Residue replacements in an antibody Fv designed against TusA

The starting design was an antibody Fv set across the strands, neighbouring loops and one helix of the sulfur carrier protein TusA from Actinobacillus pleuropneumoniae serotype 5b. All structures and binding outcomes described here were computed, and none was measured.

Target sequence: MTDIKIDQTLDTLGLRCPEPVMLTRKTIRNMAEGEVLLIVADDPATTRDISSFCEFMDHQLLNSETENTPYRYWVKKGL

Starting design: VH: QVQLVQSGAEVKKPGASVKVSCKAFGYTFTNNNIHWVRQAPGQGLEWVGWIIPLLGKTNYAQKFQGRVTMTRDTSISTAYMELSRLRSDDTAVYYCARSNVKILALDIWGQGTMVTVSS VL: DIQMTQSPSSVSASVGDRVTIACRASESINNYLNWYQQRPGKAPQLLIYAASNLQSGVPSRFSGSGSGTDFTLTINSLQPEDFATYYCQQRSSSPVTFGGGTKLEIK

Here is the predicted structure of the unmutated complex.
């Protein structure tokens, strides 16, 4: 269990690549810098795609839980 | 104070459509998915689908694909489910429920809307 | 799809009894199992999430246990208001699926 404050959530259970990452980008665009997004997914592609998205866009992947579905990602919006 | 309030009962003929509304109170409507679940008389719970109110994205159970449309109006914190080409076996109570992502459960349910399909 | 099997389908018990209801998943769902109570004529209400966590306002006589595929809901010291149907639900993967329900009747 994490004590990370969560400012926005995005539940993509049932969606497949590329939709979870596309929706993540869309959601983060409307967030303020430093706010945290909790993403839920069951597409295995997200285990790589979310991490790559954060690296490319200079967002911070604070934590992830990907051993079993549902996968969860805590993403802090960067500059 | 957190609640979901649904529109009233509907009686429809086979072949018609019905649109059920679900208005949210006491929380930020766009923060959580809204699920729709139905229950035929004397039967169990059947998942129909969900909508992401922030983005309008939907995901439907395969059984309803092509007949169900879920929409929302964020300005009035209201979700909608429309079911078309109604059949007598669509007779059920239709519930909306909030999916609380932090606990991964449907933690707030509407009171239900009875839809009766009869000739 | 993950099938959820509940047993028994119905049970009759007296006030004060201890009742146990089982739920089995067709594949591992870790602890992503919820329990709902539905009183006659009412909407379902969340009782337990993540297999064992009581939702706010739920009496402590309710408890949940299990992980993987086998889960139980236990009601200690059954009360008249516990007459209801109980549903398990998995939340591990889409589509969301419910058990068939267990109807609890008070003698």

Binder residues are marked heavy or light and numbered sequentially along each chain; unmarked residues belong to the target. In CDR-H1, heavy T30, N31 and N33 hydrogen-bonded to the target stretch from Q8 to D11. CDR-H2 covered a largely hydrophobic patch around L15 and L23, while CDR-H3 lay against I6 and the strand residues T9, L38, V40 and R72. The light chain met the loops bearing L13, D42, T69 and P70, and light R91 formed a salt bridge with D11. This design was the initial running best.

Variant 1 was heavy N33K + heavy V101Y. The asparagine had hydrogen-bonded to the D11 backbone, and the valine had rested on T9 and L38. Computed binding fell sharply, and the variant was dropped. The complex could not be modelled reliably, although two larger side chains may have crowded the target's strands.

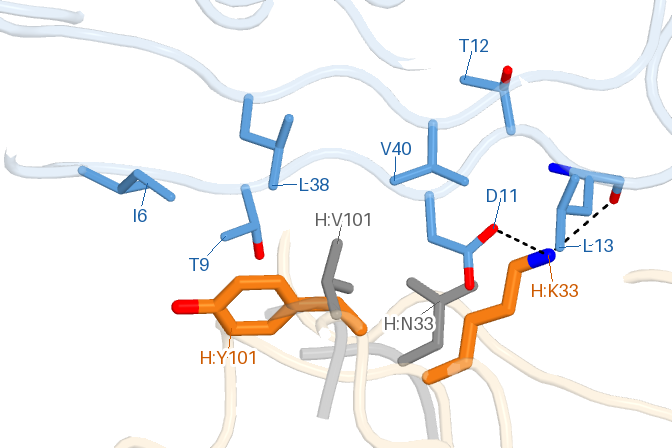
Heavy N33K + heavy V101Y near target T9, D11 and L38, with old side chains in gray, new ones in orange and target residues in blue. Throughout, dashed lines are the polar contacts of just the one model drawn; the text goes by what most predictions agree on, which may be fewer bonds.

Variant 2, heavy N32D + heavy V101L, replaced an asparagine that only grazed T9, along with the same valine. It came out far behind the starting design in the prediction. Again no dependable binding geometry emerged. A new negative charge near acidic D11 might have contributed, but the replacements could not be judged separately.

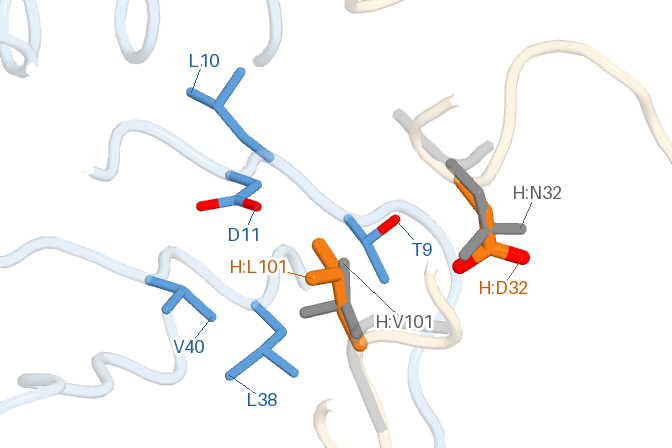
Heavy N32D + heavy V101L with target T9, D11 and L38.

Variant 3 combined heavy K57T + light Y32S. The lysine had lain across L15 and L23 and paired with E19, while the tyrosine had covered T69 and P70. Computed binding was essentially unchanged, so the running best stood. Heavy T57 still met L23, light S32 scarcely reached the target, and heavy L104 picked up P70. The salt bridge to E19 thus appeared dispensable.

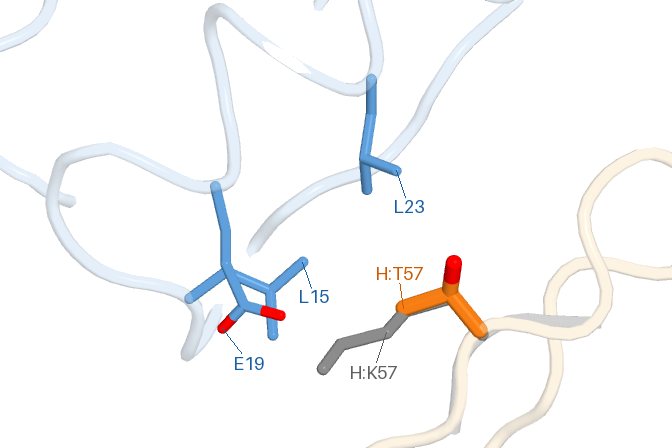
Heavy K57T beside target L15, E19 and L23.

In variant 4, light N31G + light S92G, the asparagine had lacked a steady partner, whereas the serine had hydrogen-bonded to T69 through both backbone and side chain. The modelled interaction got weaker, and neither replacement was kept. Light G92 only brushed T69 and P70. Losing the serine's bonds was a plausible cause, as was the flexibility that glycines add to loops.

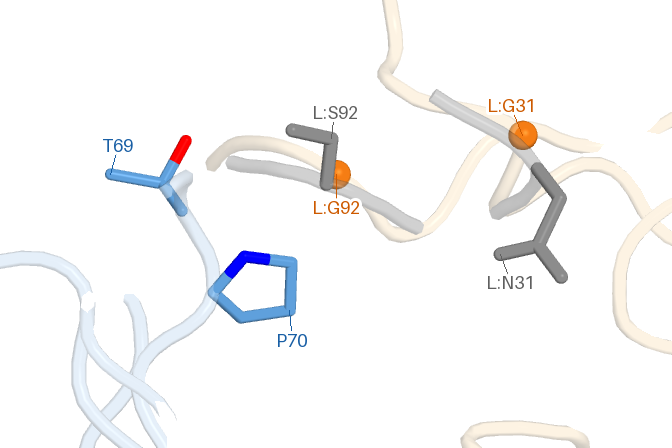
Light N31G + light S92G with target T69 and P70.

Variant 5 was heavy T30Q + heavy N31H. Both original residues had hydrogen-bonded to Q8, and the asparagine's backbone also to T9. The pair fell behind the running best in the prediction. Heavy Q30 made no lasting contact, while heavy H31 leaned on Q8 and retained the T9 bond. CDR-H2 also lost contacts with L10, L13 and K26, so the cost may have extended beyond the altered loop.

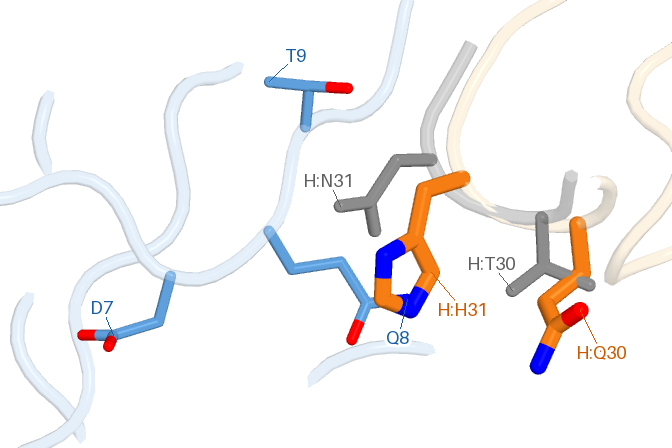
Heavy T30Q + heavy N31H alongside target D7, Q8 and T9.

Variant 6, light Y32F + light S92G, altered the tyrosine over T69 and P70 and the serine bonded to T69. Computed binding went down steeply, leaving the running best in place. Light F32 preserved the ring's packing, but light G92 held T69 through its backbone alone, and light R91 lost its salt bridge to D11. Together the replacements may have unsettled CDR-L3.

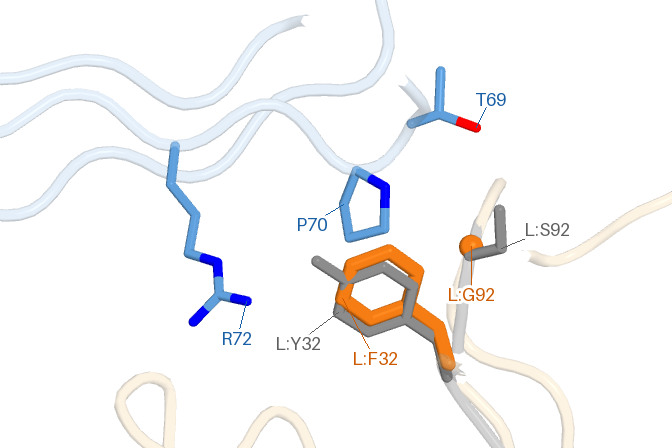
Light Y32F + light S92G near target T69, P70 and R72.

Variant 7 introduced heavy K102Y + light S92Y, at positions that had touched I6 and bonded to T69, respectively. It came out about level with the starting design in the prediction and was not adopted. Heavy Y102 spread over I6, T9 and L38, and light Y92 both pressed against and hydrogen-bonded to T69. The added packing possibly offset hydrogen bonds lost at T69, Q8 and L13.

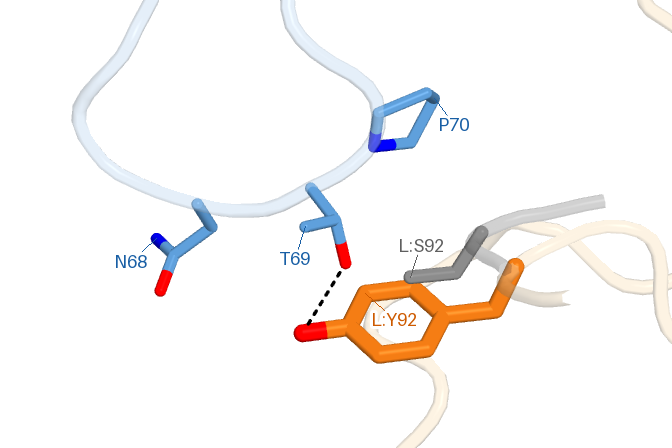
Light S92Y with target N68, T69 and P70.

Variant 8 was heavy L55F + heavy K57T. The leucine had sat on L23 and K26 in the target helix, and the lysine had contacted L15, E19 and L23. The modelled interaction got stronger, and this became the running best. Heavy F55 extended its reach to T27, while heavy T57 kept both target leucines without the salt bridge. The hydrogen bonds to Q8 disappeared. A broad ring beside a compact neighbour probably fitted the helix more closely, although the phenylalanine was never tested alone.

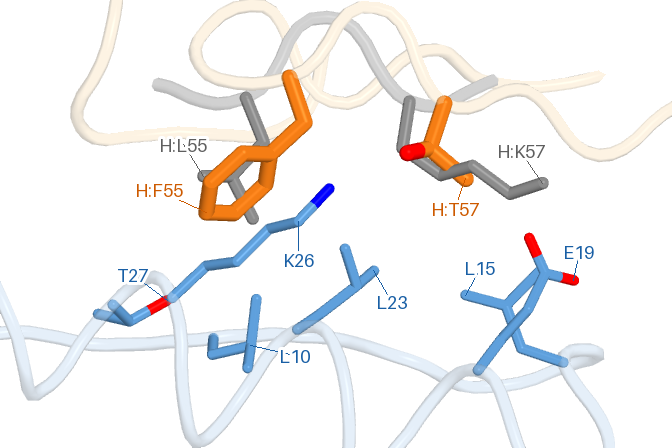
Heavy L55F + heavy K57T against target L15, E19, L23, K26 and T27.

Variant 9 added heavy W50Y + light R91I. The tryptophan had bonded to the L13 backbone and lain against L15, and the arginine had paired with D11. Computed binding hardly moved, and the running best was retained. Heavy Y50 preserved the hydrogen bond and packed against L13, which light I91 only skimmed. New packing elsewhere, including heavy N33 against D11, may have compensated for the missing salt bridge.

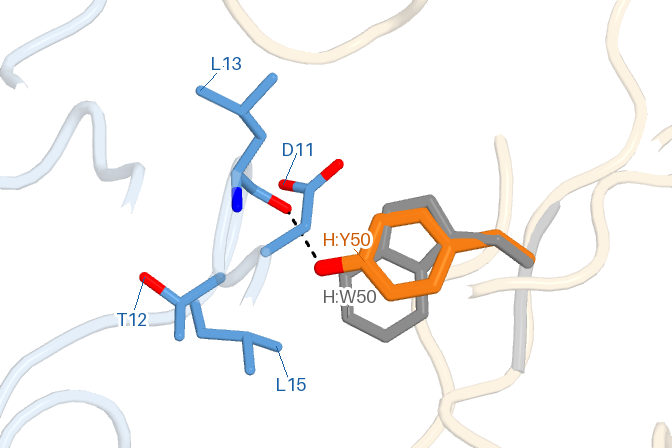
Heavy W50Y near target D11, T12, L13 and L15.

Variant 10 was light Y32F + light S92Y. In the running best, the tyrosine touched P70 and hydrogen-bonded to R72, and the serine still held T69. The modelled interaction became much weaker, and the pair was discarded. Light F32 kept only P70, while light Y92 packed against T69 with just a backbone hydrogen bond. Giving up polar contacts at both neighbouring sites may have mattered, though the contacts did not fully explain so large a drop.

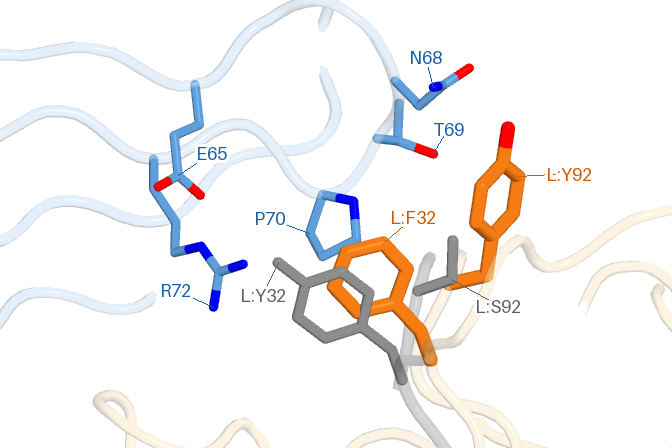
Light Y32F + light S92Y with target N68, T69, P70 and R72.

Variant 11, heavy N31G + light Y32F, replaced an asparagine by then only loosely touching Q8 and T9, and the tyrosine at P70 and R72. It edged ahead in the prediction, and both replacements were carried forward. Heavy G31 made a backbone hydrogen bond to T9, and light F32 lay against both P70 and R72. Glycine may have eased the approach to the strand. The earlier losses with light Y32F therefore seemed to depend on its context, notably the accompanying replacement of light S92.

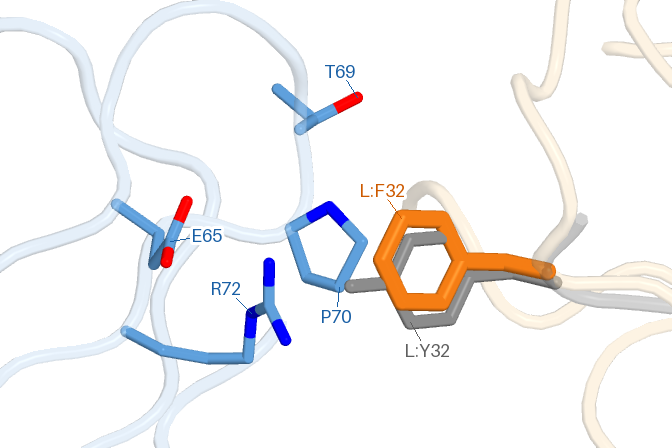
Light Y32F beside target E65, T69, P70 and R72.

Variant 12 combined heavy T57L + light R91H, changing the threonine on L15 and L23 and the arginine paired with D11. Computed binding went down, so the running best stayed. Heavy L57 contacted only L15, and light H91 made merely glancing contacts. Because an earlier variant had tolerated losing this salt bridge along with the L23 contact, those losses alone were an incomplete explanation.

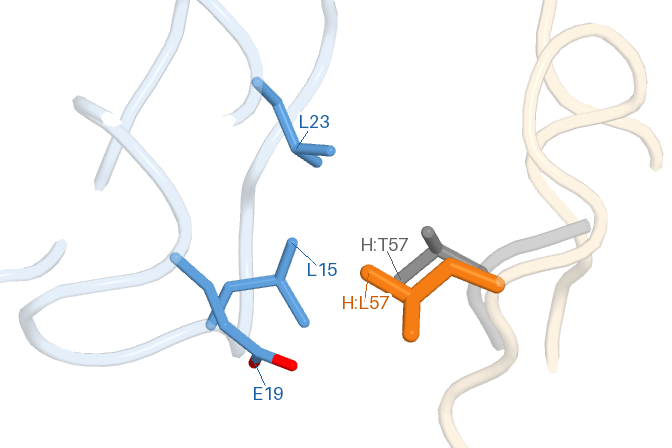
Heavy T57L with target L15, E19 and L23.

In variant 13, heavy L54N + heavy S99N, the leucine no longer had a steady target contact, and the serine just reached D11. This pair came out ahead in the prediction and became the running best. Heavy N99 hydrogen-bonded to D11, while heavy N54 remained unengaged. The longer polar side chain at heavy 99 offered a likely explanation, but removing an unused hydrophobic group at heavy 54 could also have helped.

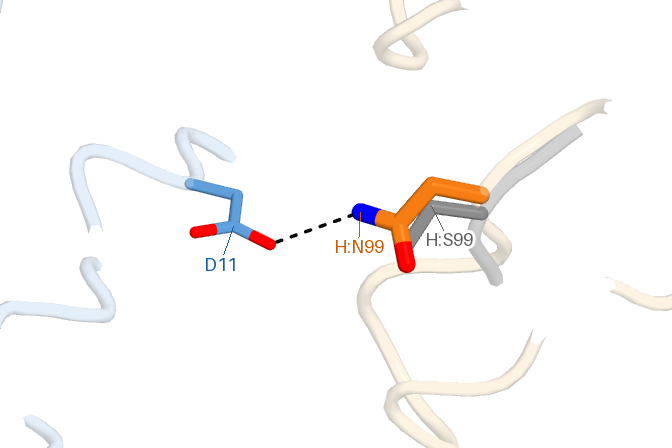
Heavy S99N next to target D11.

Variant 14 was heavy T57F + heavy V101L. The threonine had rested on L15 and L23, and the valine on T9 and D11. The modelled interaction weakened slightly, and the variant was set aside. Heavy F57 touched L15, E19 and L23, and heavy L101 packed against T9 and bonded to it through its backbone. However, heavy N33 lost its bond to D11, heavy F55 lost T27 and heavy K102 lost I6, suggesting that the extra bulk displaced neighbouring residues.

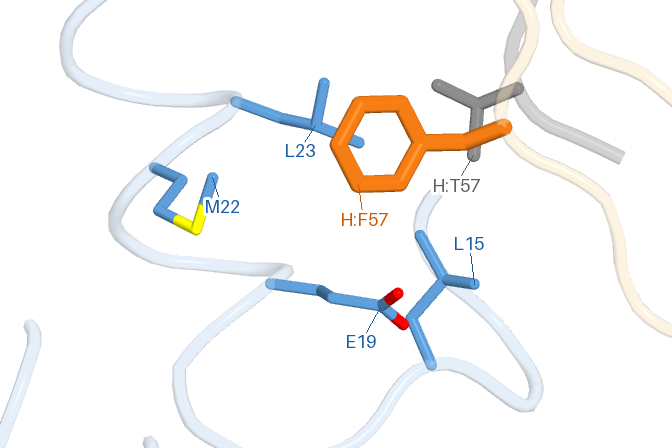
Heavy T57F near target L15, E19, M22 and L23.

The best design overall was variant 13, which finished far ahead of the start in the prediction. It carried heavy N31G + L54N + L55F + K57T + S99N, together with light Y32F.

Final design: VH: QVQLVQSGAEVKKPGASVKVSCKAFGYTFTGNNIHWVRQAPGQGLEWVGWIIPNFGTTNYAQKFQGRVTMTRDTSISTAYMELSRLRSDDTAVYYCARNNVKILALDIWGQGTMVTVSS VL: DIQMTQSPSSVSASVGDRVTIACRASESINNFLNWYQQRPGKAPQLLIYAASNLQSGVPSRFSGSGSGTDFTLTINSLQPEDFATYYCQQRSSSPVTFGGGTKLEIK

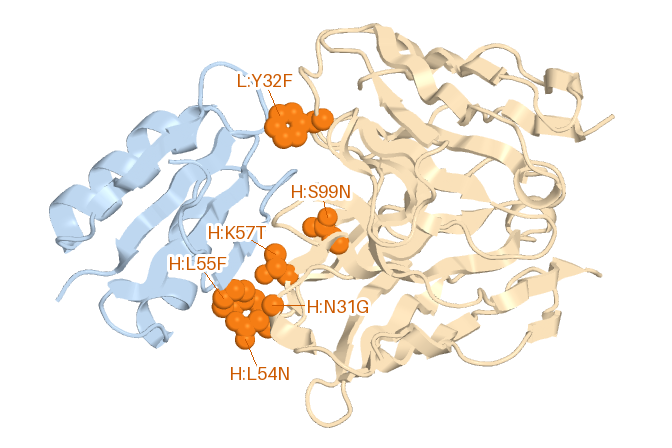
The whole final complex, with the target in pale blue, the binder in pale orange and side chains that differ from the start as orange spheres.

The predictions favored a binder with polar partners along the target's T9 to L13 stretch and nonpolar packing around them. In the confidently modelled final interface, heavy G31 bonded to T9, heavy N33, heavy N99 and light R91 engaged D11, and heavy W50 and N59 bonded to the L13 backbone. The surface around L23 was best matched by an aromatic ring at heavy 55 with a compact threonine at heavy 57. On the light chain, the preferred arrangement was a ring at light 32 over P70 and R72, with serine at light 92 bonding to T69. Hydrogen bonds to Q8 and the E19 salt bridge were not required. Since replacements came in pairs, the cautions remained inferences: the predictions argued against enlarging heavy V101, adding charge at heavy 32 or 33, placing leucine or phenylalanine at heavy 57, putting glycine at light 92, or changing light 32 and 92 together.